Fitting a nanobody to the surface of Fe2+ transport system protein A

The surface this nanobody covers on Fe2+ transport system protein A, from Cyanobacteriota, comprises a strand with exposed backbone, one face of a helix, and neighbouring loops. It mixes hydrophobic side chains with polar and acidic ones. All structures and binding effects described here are computed predictions rather than measurements.

Target sequence: MNALSTVKIGQPQTVVCLQTQDDAILQKLMAFGILPGSNLVLEQRFPSYIIMVGRTRTALDRETAQTIFVESR

Starting nanobody: EVQLQASGGGFVQPGGSLRLSCAASGSILSIDVVGWFRQAPGKEREFVSAIRTDGSGRSYYADSVKGRFTISRDNSKNTVYLQMNSLRAEDTATYYCAPLTAGGTPSKYTYWGQGTQVTVSS

Folding the sequences together gives this model.
Amino acid sequence: MNALSTVKIGQPQTVVCLQTQDDAILQKLMAFGILPGSNLVLEQRFPSYIIMVGRTRTALDRETAQTIFVESR
Amino acid sequence: EVQLQASGGGFVQPGGSLRLSCAASGSILSIDVVGWFRQAPGKEREFVSAIRTDGSGRSYYADSVKGRFTISRDNSKNTVYLQMNSLRAEDTATYYCAPLTAGGTPSKYTYWGQGTQVTVSS
């Protein structure tokens, strides 16, 4: 598995796990639908992380993006 | 590595209740947050509820189940429970439990197992 920050832009990914003890980050991820088993695509790394989850684009700061671990499909 | 196995599904009439169990293969305290998910045929897996299995015990619920489902834990049995009340036909799905977060080094894969079938039908 790989950190979201390291994956190829445009490559379909499945979330494998989240690594955070911060409840605010966890609540944000749950609200965005970024949970184990979710499918997402990284679309932009700079100036912020932009991901497609389902049919929604979501912007993440670096701290939040670093908690997301994925595996390519 | 700790794996989670869901059980306790069955057939129930609308308005009925069912309690699911999520048993850990080792200490559940090695997992920070345990989540329940469900998947109906032809649909994507969706989040249902989660509970911190570390100190706080904080619970989280999807809007569709708030007020009807209650998540709890029994650390001495390394088990998380999902009490489902006021069941509706739309709750019909295969239910899975899995870690939402790692308690340390990230795990290789989320083990979904076979899940447990809940069928709500009149």

At the outset, binder V33, F37, F47, L100, T101 and W112 together cover the target's hydrophobic L18, L26, M30, L35 and P36. Binder R52 forms a salt bridge, and Y60 a hydrogen bond, with D23 on the target helix, while the CDR3 loop follows target V16 to Q19. Each variant is compared with the parent sequence, meaning the best design so far, and replaces it only if predicted to bind better.

G104R, in CDR3, versus the parent sequence: the two are predicted to bind about equally. The glycine backbone hydrogen-bonds to target Q19, whereas arginine finds no lasting partner, and binder P106 leaves target C17. These contacts appear dispensable here.

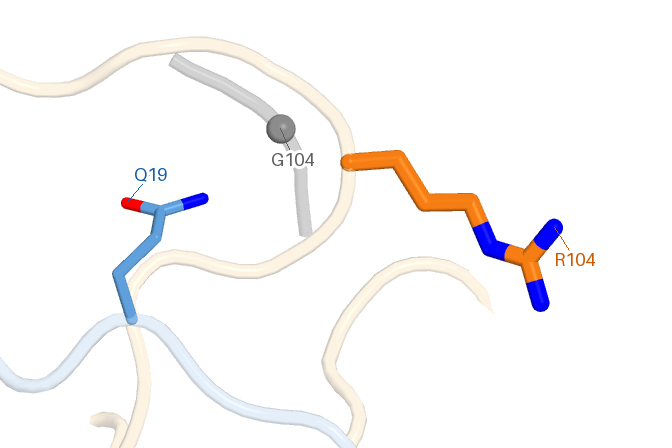
G104R beside target Q19, with the old side chain gray, the new one orange and target residues blue. Here and below, any dashes link polar atoms that lie close in one sampled model; the text follows the consensus of the predictions, so the two can differ.

For R52W/T101H, in CDR2 and CDR3, the prediction is worse binding. Tryptophan cannot reproduce the salt bridge to target D23, and histidine is bulkier than the threonine resting on target L18 and L26. Either could matter, but the variant cannot be placed reliably on the target.

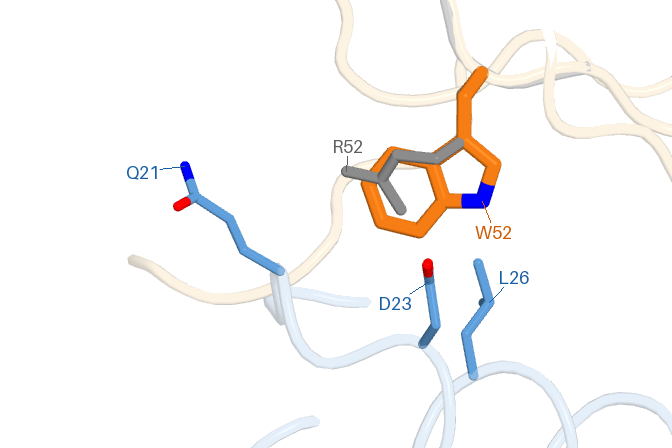
R52W overlaid on the parent's pose, with target Q21, D23 and L26.

Applied to this binder, R52H/A102V is predicted to be detrimental. Histidine, shorter than arginine and mostly uncharged, is probably a poor partner for target D23. Binder A102 bonds to target L18 through its backbone, which valine could also do, but no dependable model shows the new contacts.

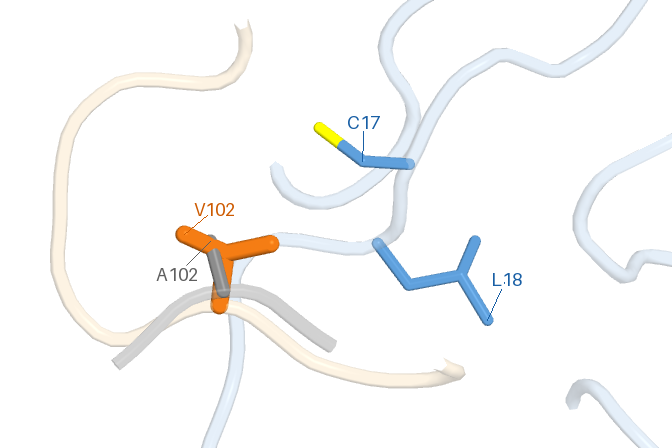
A102V beside target C17 and L18.

The CDR3 variant Y109F is expected to bind about as strongly as the parent sequence. Tyrosine only grazes target V16 and E71, so there seems little to lose when phenylalanine makes no stable contact. Binder P106 also slips from target M1 and C17.

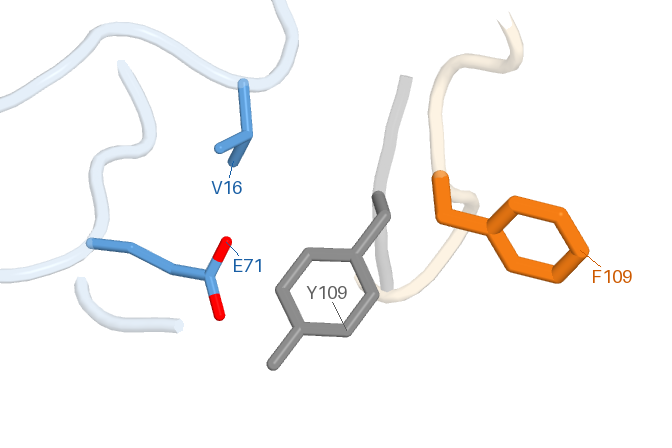
Y109F beside target V16 and E71.

Set against the parent sequence, R58K/G104Y is predicted to bind more weakly. R58, in CDR2, lightly brushes target D23 and Q27, while G104 bonds to target Q19. A bulky ring replacing flexible glycine might disturb CDR3, but the variant's placement is uncertain and the two effects cannot be separated.

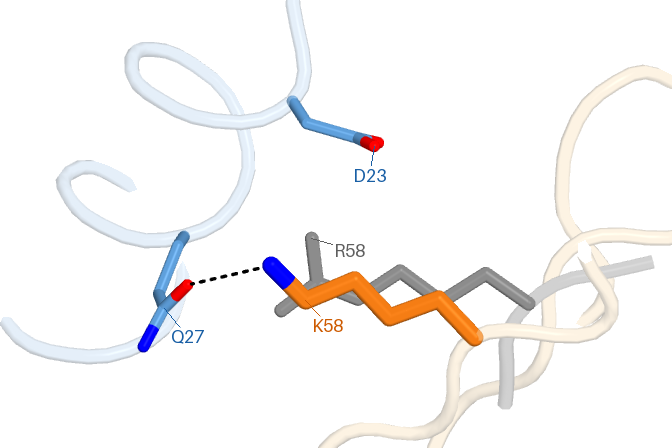
R58K, from the double mutant, beside target D23 and Q27.

For K108R/Y109W, the computed verdict is no real difference. Both original CDR3 residues touch the target only lightly. Arginine gains a salt bridge to target E71, tryptophan skims target V16, and binder R52 adds a hydrogen bond to target Q21. Losses may offset these gains: binder P106 leaves target M1 and C17, and binder T110 releases the backbone of target V16.

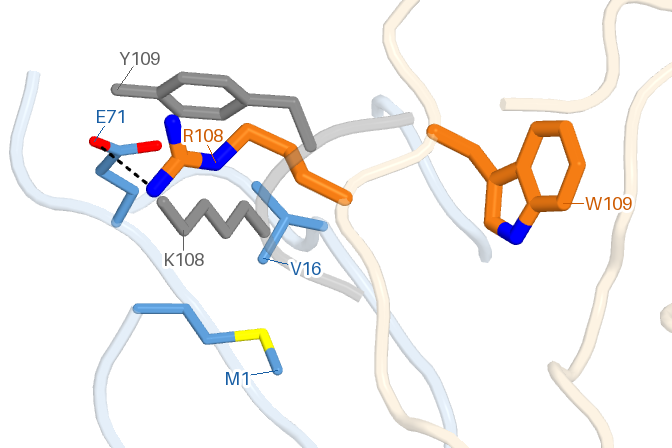
K108R/Y109W beside target M1, V16 and E71.

R58A is predicted to harm binding. Alanine removes a long, positive side chain near target D23 and Q27, and no reliable bound arrangement emerges. Arginine's faint contacts do not explain this, although attraction to the acidic D23 could act without close packing.

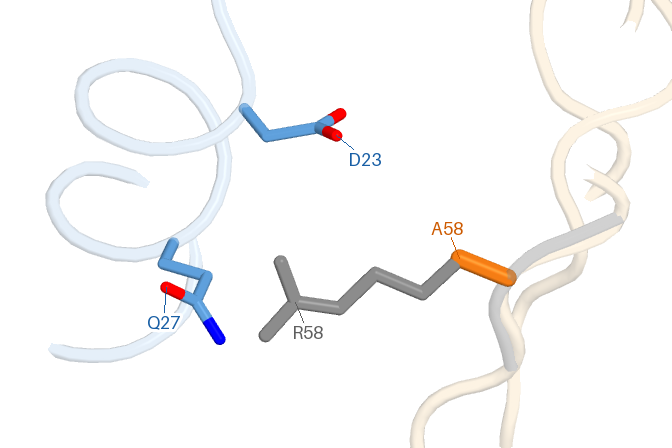
R58A overlaid on the parent's pose, with target D23 and Q27.

With R58K alone, modelled binding is about as strong as the parent's. Lysine brushes target D23 and Q27 as arginine does, though binder F37 loses target L35. A long, positive side chain thus seems sufficient, which points to G104Y, alone or in combination, as the liability in R58K/G104Y.

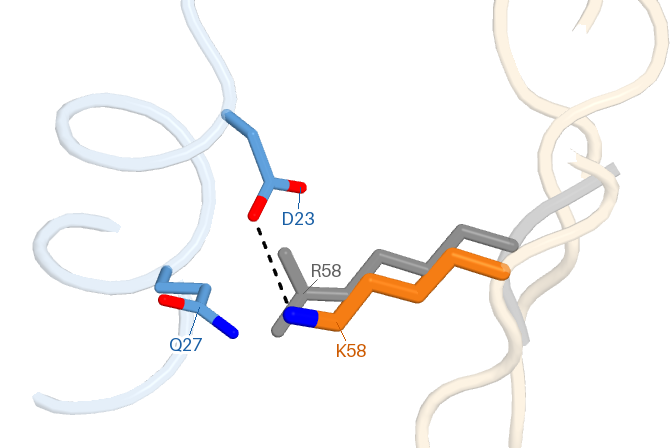
R58K beside target D23 and Q27.

T101S/A102V versus the parent sequence: the variant is predicted to bind more tightly. Serine trades threonine's packing against target L18 and L26 for a hydrogen bond to the backbone of target T20, and valine keeps the backbone pairing with L18. Binder F37 moves from target L35 to P36, and binder T110 loses its bond to target V16. Valine's preference for extended backbones may suit pairing with a strand, but neither mutation can be credited alone. Both enter the parent sequence.

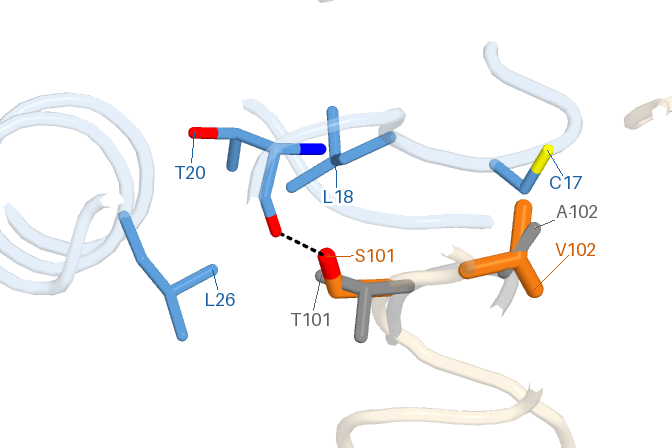
T101S/A102V beside target C17, L18, T20 and L26.

For D32G/V102A, the prediction is far worse binding. D32, in CDR1, only just reaches target T20 and Q21, while V102 pairs with target L18. Glycine may loosen CDR1, and alanine undoes half of the preceding change, but without a trustworthy complex the cause stays unresolved.

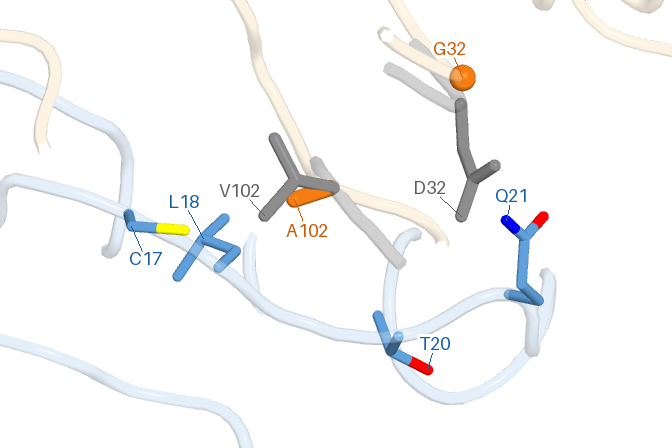
D32G/V102A beside target C17, L18, T20 and Q21.

Introduced into this binder, R58P is predicted to be severely detrimental. In the current parent, R58 lies against target D23 and forms a salt bridge with it. Proline removes that charge and restricts the backbone, either of which could explain why no convincing pose is found.

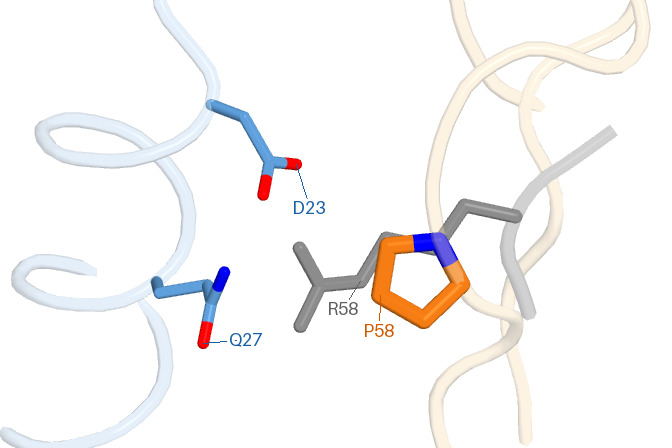
R58P overlaid on the parent's pose, with target D23 and Q27.

The CDR2 variant A50Y is expected to bind more strongly than the parent sequence. Alanine makes no persistent contact, whereas tyrosine reaches the target helix, lying against L26 and Q27 and hydrogen-bonding to D23 and Q27. It apparently fills unused space with a ring and hydroxyl suited to this partly polar surface. Among the accompanying adjustments, binder Y60 loses its bond to target D23, and binder Y109 gains one to target E71. A50Y is carried forward.

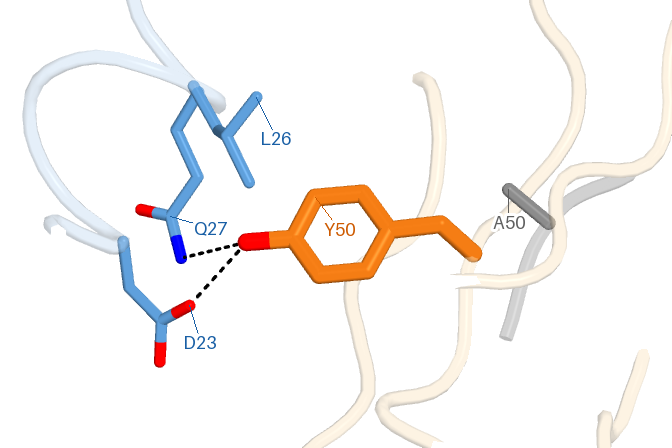
A50Y beside target D23, L26 and Q27.

Compared with this new parent, Y50F/R52K is predicted to bind more weakly. Phenylalanine contacts target L26, Q27 and M30 but cannot make tyrosine's hydrogen bonds. Lysine preserves the salt bridge to target D23 and adds a bond to the backbone of target Q21. The missing hydroxyl is therefore the likelier cause, although it is not tested alone.

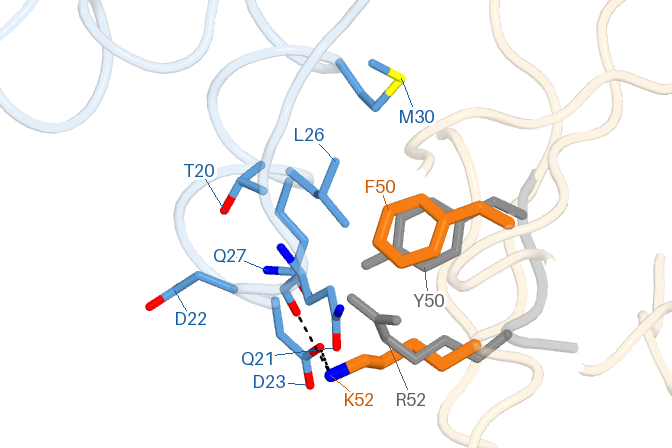
Y50F/R52K beside target T20, Q21, D22, D23, L26, Q27 and M30.

For P99F/K108F, both in CDR3, the computed verdict is worse binding. Position 99 loses its slight touch on target P36, while F108 settles against target V16, which lysine only grazed. Binder Y109 loses its bond to target E71. The added packing may not repay the loss of that bond, proline's rigidity or lysine's charge.

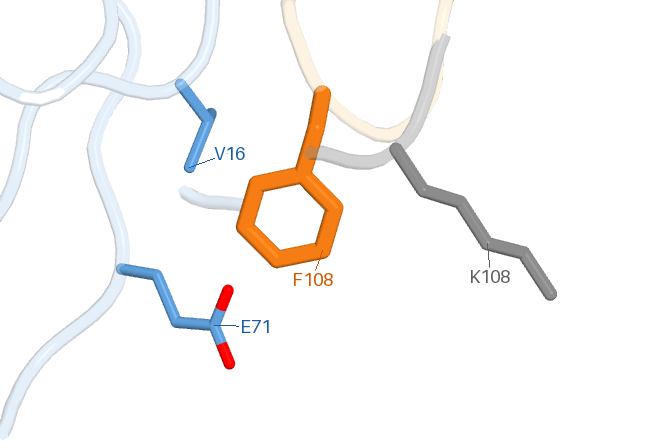
K108F beside target V16 and E71.

Applied to the parent sequence, L100F/G104L is predicted to impair binding. F100 spreads from target M30 onto L35 and P36, and L104 replaces glycine's hydrogen bond to target Q19 with packing. The nanobody shifts, bringing its framework E44 to target G54 and R55, while binder Y50 and S101 lose their bonds to target Q27 and T20, respectively. The extra bulk seems to displace an existing fit.

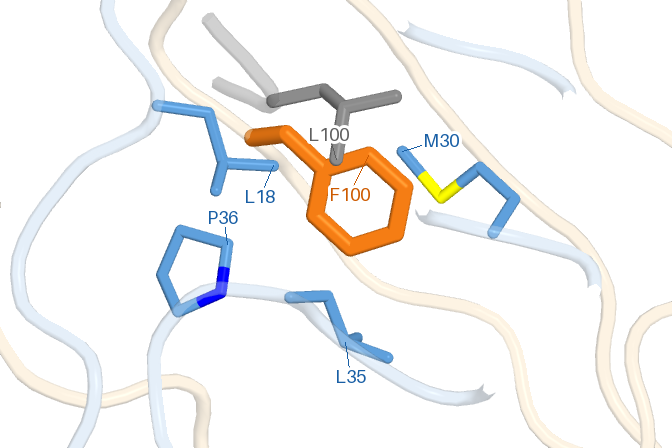
L100F beside target L18, M30, L35 and P36.

With R58K/Y109F, modelled binding is stronger than the parent's. K58 rests against target D23 without arginine's salt bridge. F109 exchanges tyrosine's packing and its hydrogen bond to target E71 for backbone pairing with target V16. Binder K108 now lies against both V16 and E71 and forms a salt bridge with the latter, although binder S101 and P106 lose target T20 and C17, respectively. Each mutation was about neutral in the starting nanobody, so the benefit presumably depends on their combination or on the intervening changes. Both are kept.

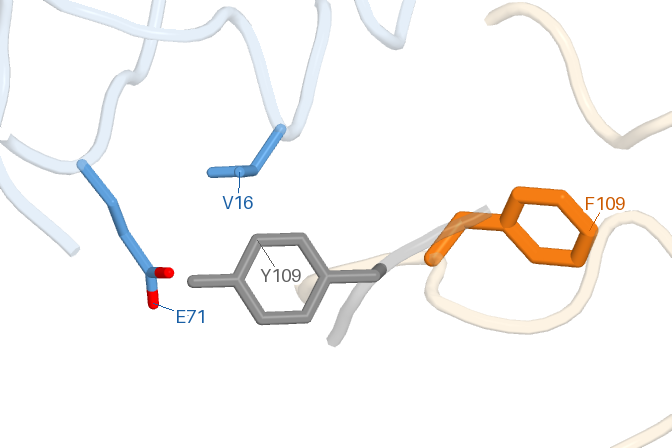
Y109F beside target V16 and E71.

S101D/S107H versus the parent sequence: the variant is predicted to bind more weakly. Aspartate abandons serine's contacts with target L18 and L26 to lie against T20 and bond to its backbone. Next door, binder V102 loses its backbone bonds to target L18 and T20 and its contact with Q19. Histidine, like serine, merely skims target M1, V16 and C17, so disruption of the pairing by aspartate is the more plausible explanation.

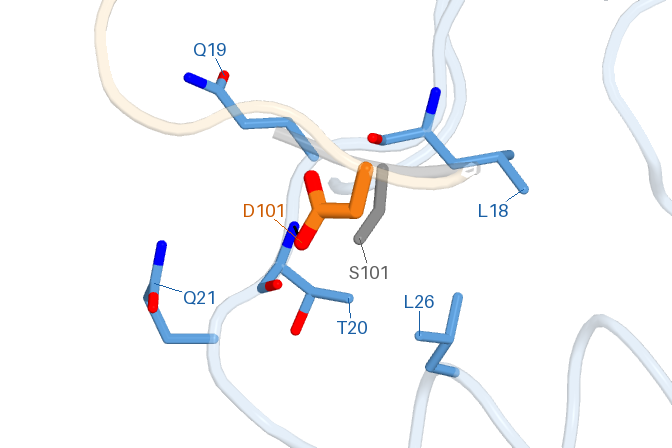
S101D beside target L18, Q19, T20, Q21 and L26.

The best design overall carries A50Y/R58K/T101S/A102V/Y109F. It is predicted to bind far better than the starting nanobody, with a confidently modelled interface.

Final sequence: EVQLQASGGGFVQPGGSLRLSCAASGSILSIDVVGWFRQAPGKEREFVSYIRTDGSGKSYYADSVKGRFTISRDNSKNTVYLQMNSLRAEDTATYYCAPLSVGGTPSKFTYWGQGTQVTVSS

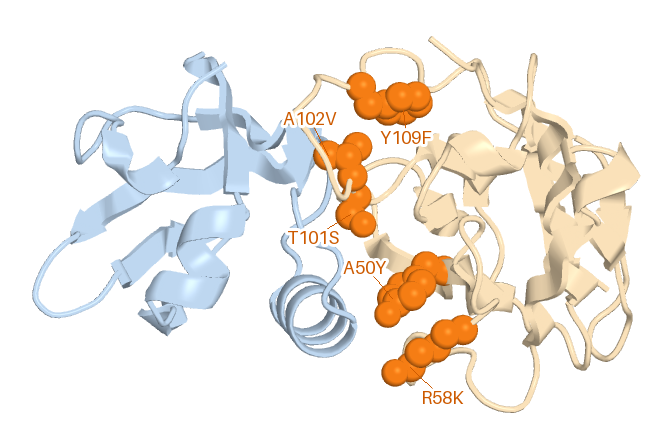
The final complex, with the target pale blue, the binder pale orange and side chains that differ from the start as orange spheres.

At the target helix, the predictions favor tyrosine at binder position 50, offering both packing and hydrogen bonds, and long, positive side chains at 52 and 58 near target D23. Along the target strand, they favor backbone pairing through binder V102 and F109, with a small, neutral residue at 101 and lysine at 108 facing target E71, though these preferences come from paired mutations. Hydrophobic binder residues V33, F37, F47, L100 and W112 cover the target's L26, M30, L35 and P36.

The predictions argue against removing positive charge near target D23, especially with proline at binder position 58. More tentatively, they disfavor losing the hydroxyl at binder position 50, placing aspartate at 101, or adding hydrophobic bulk to CDR3 at the expense of existing hydrogen bonds.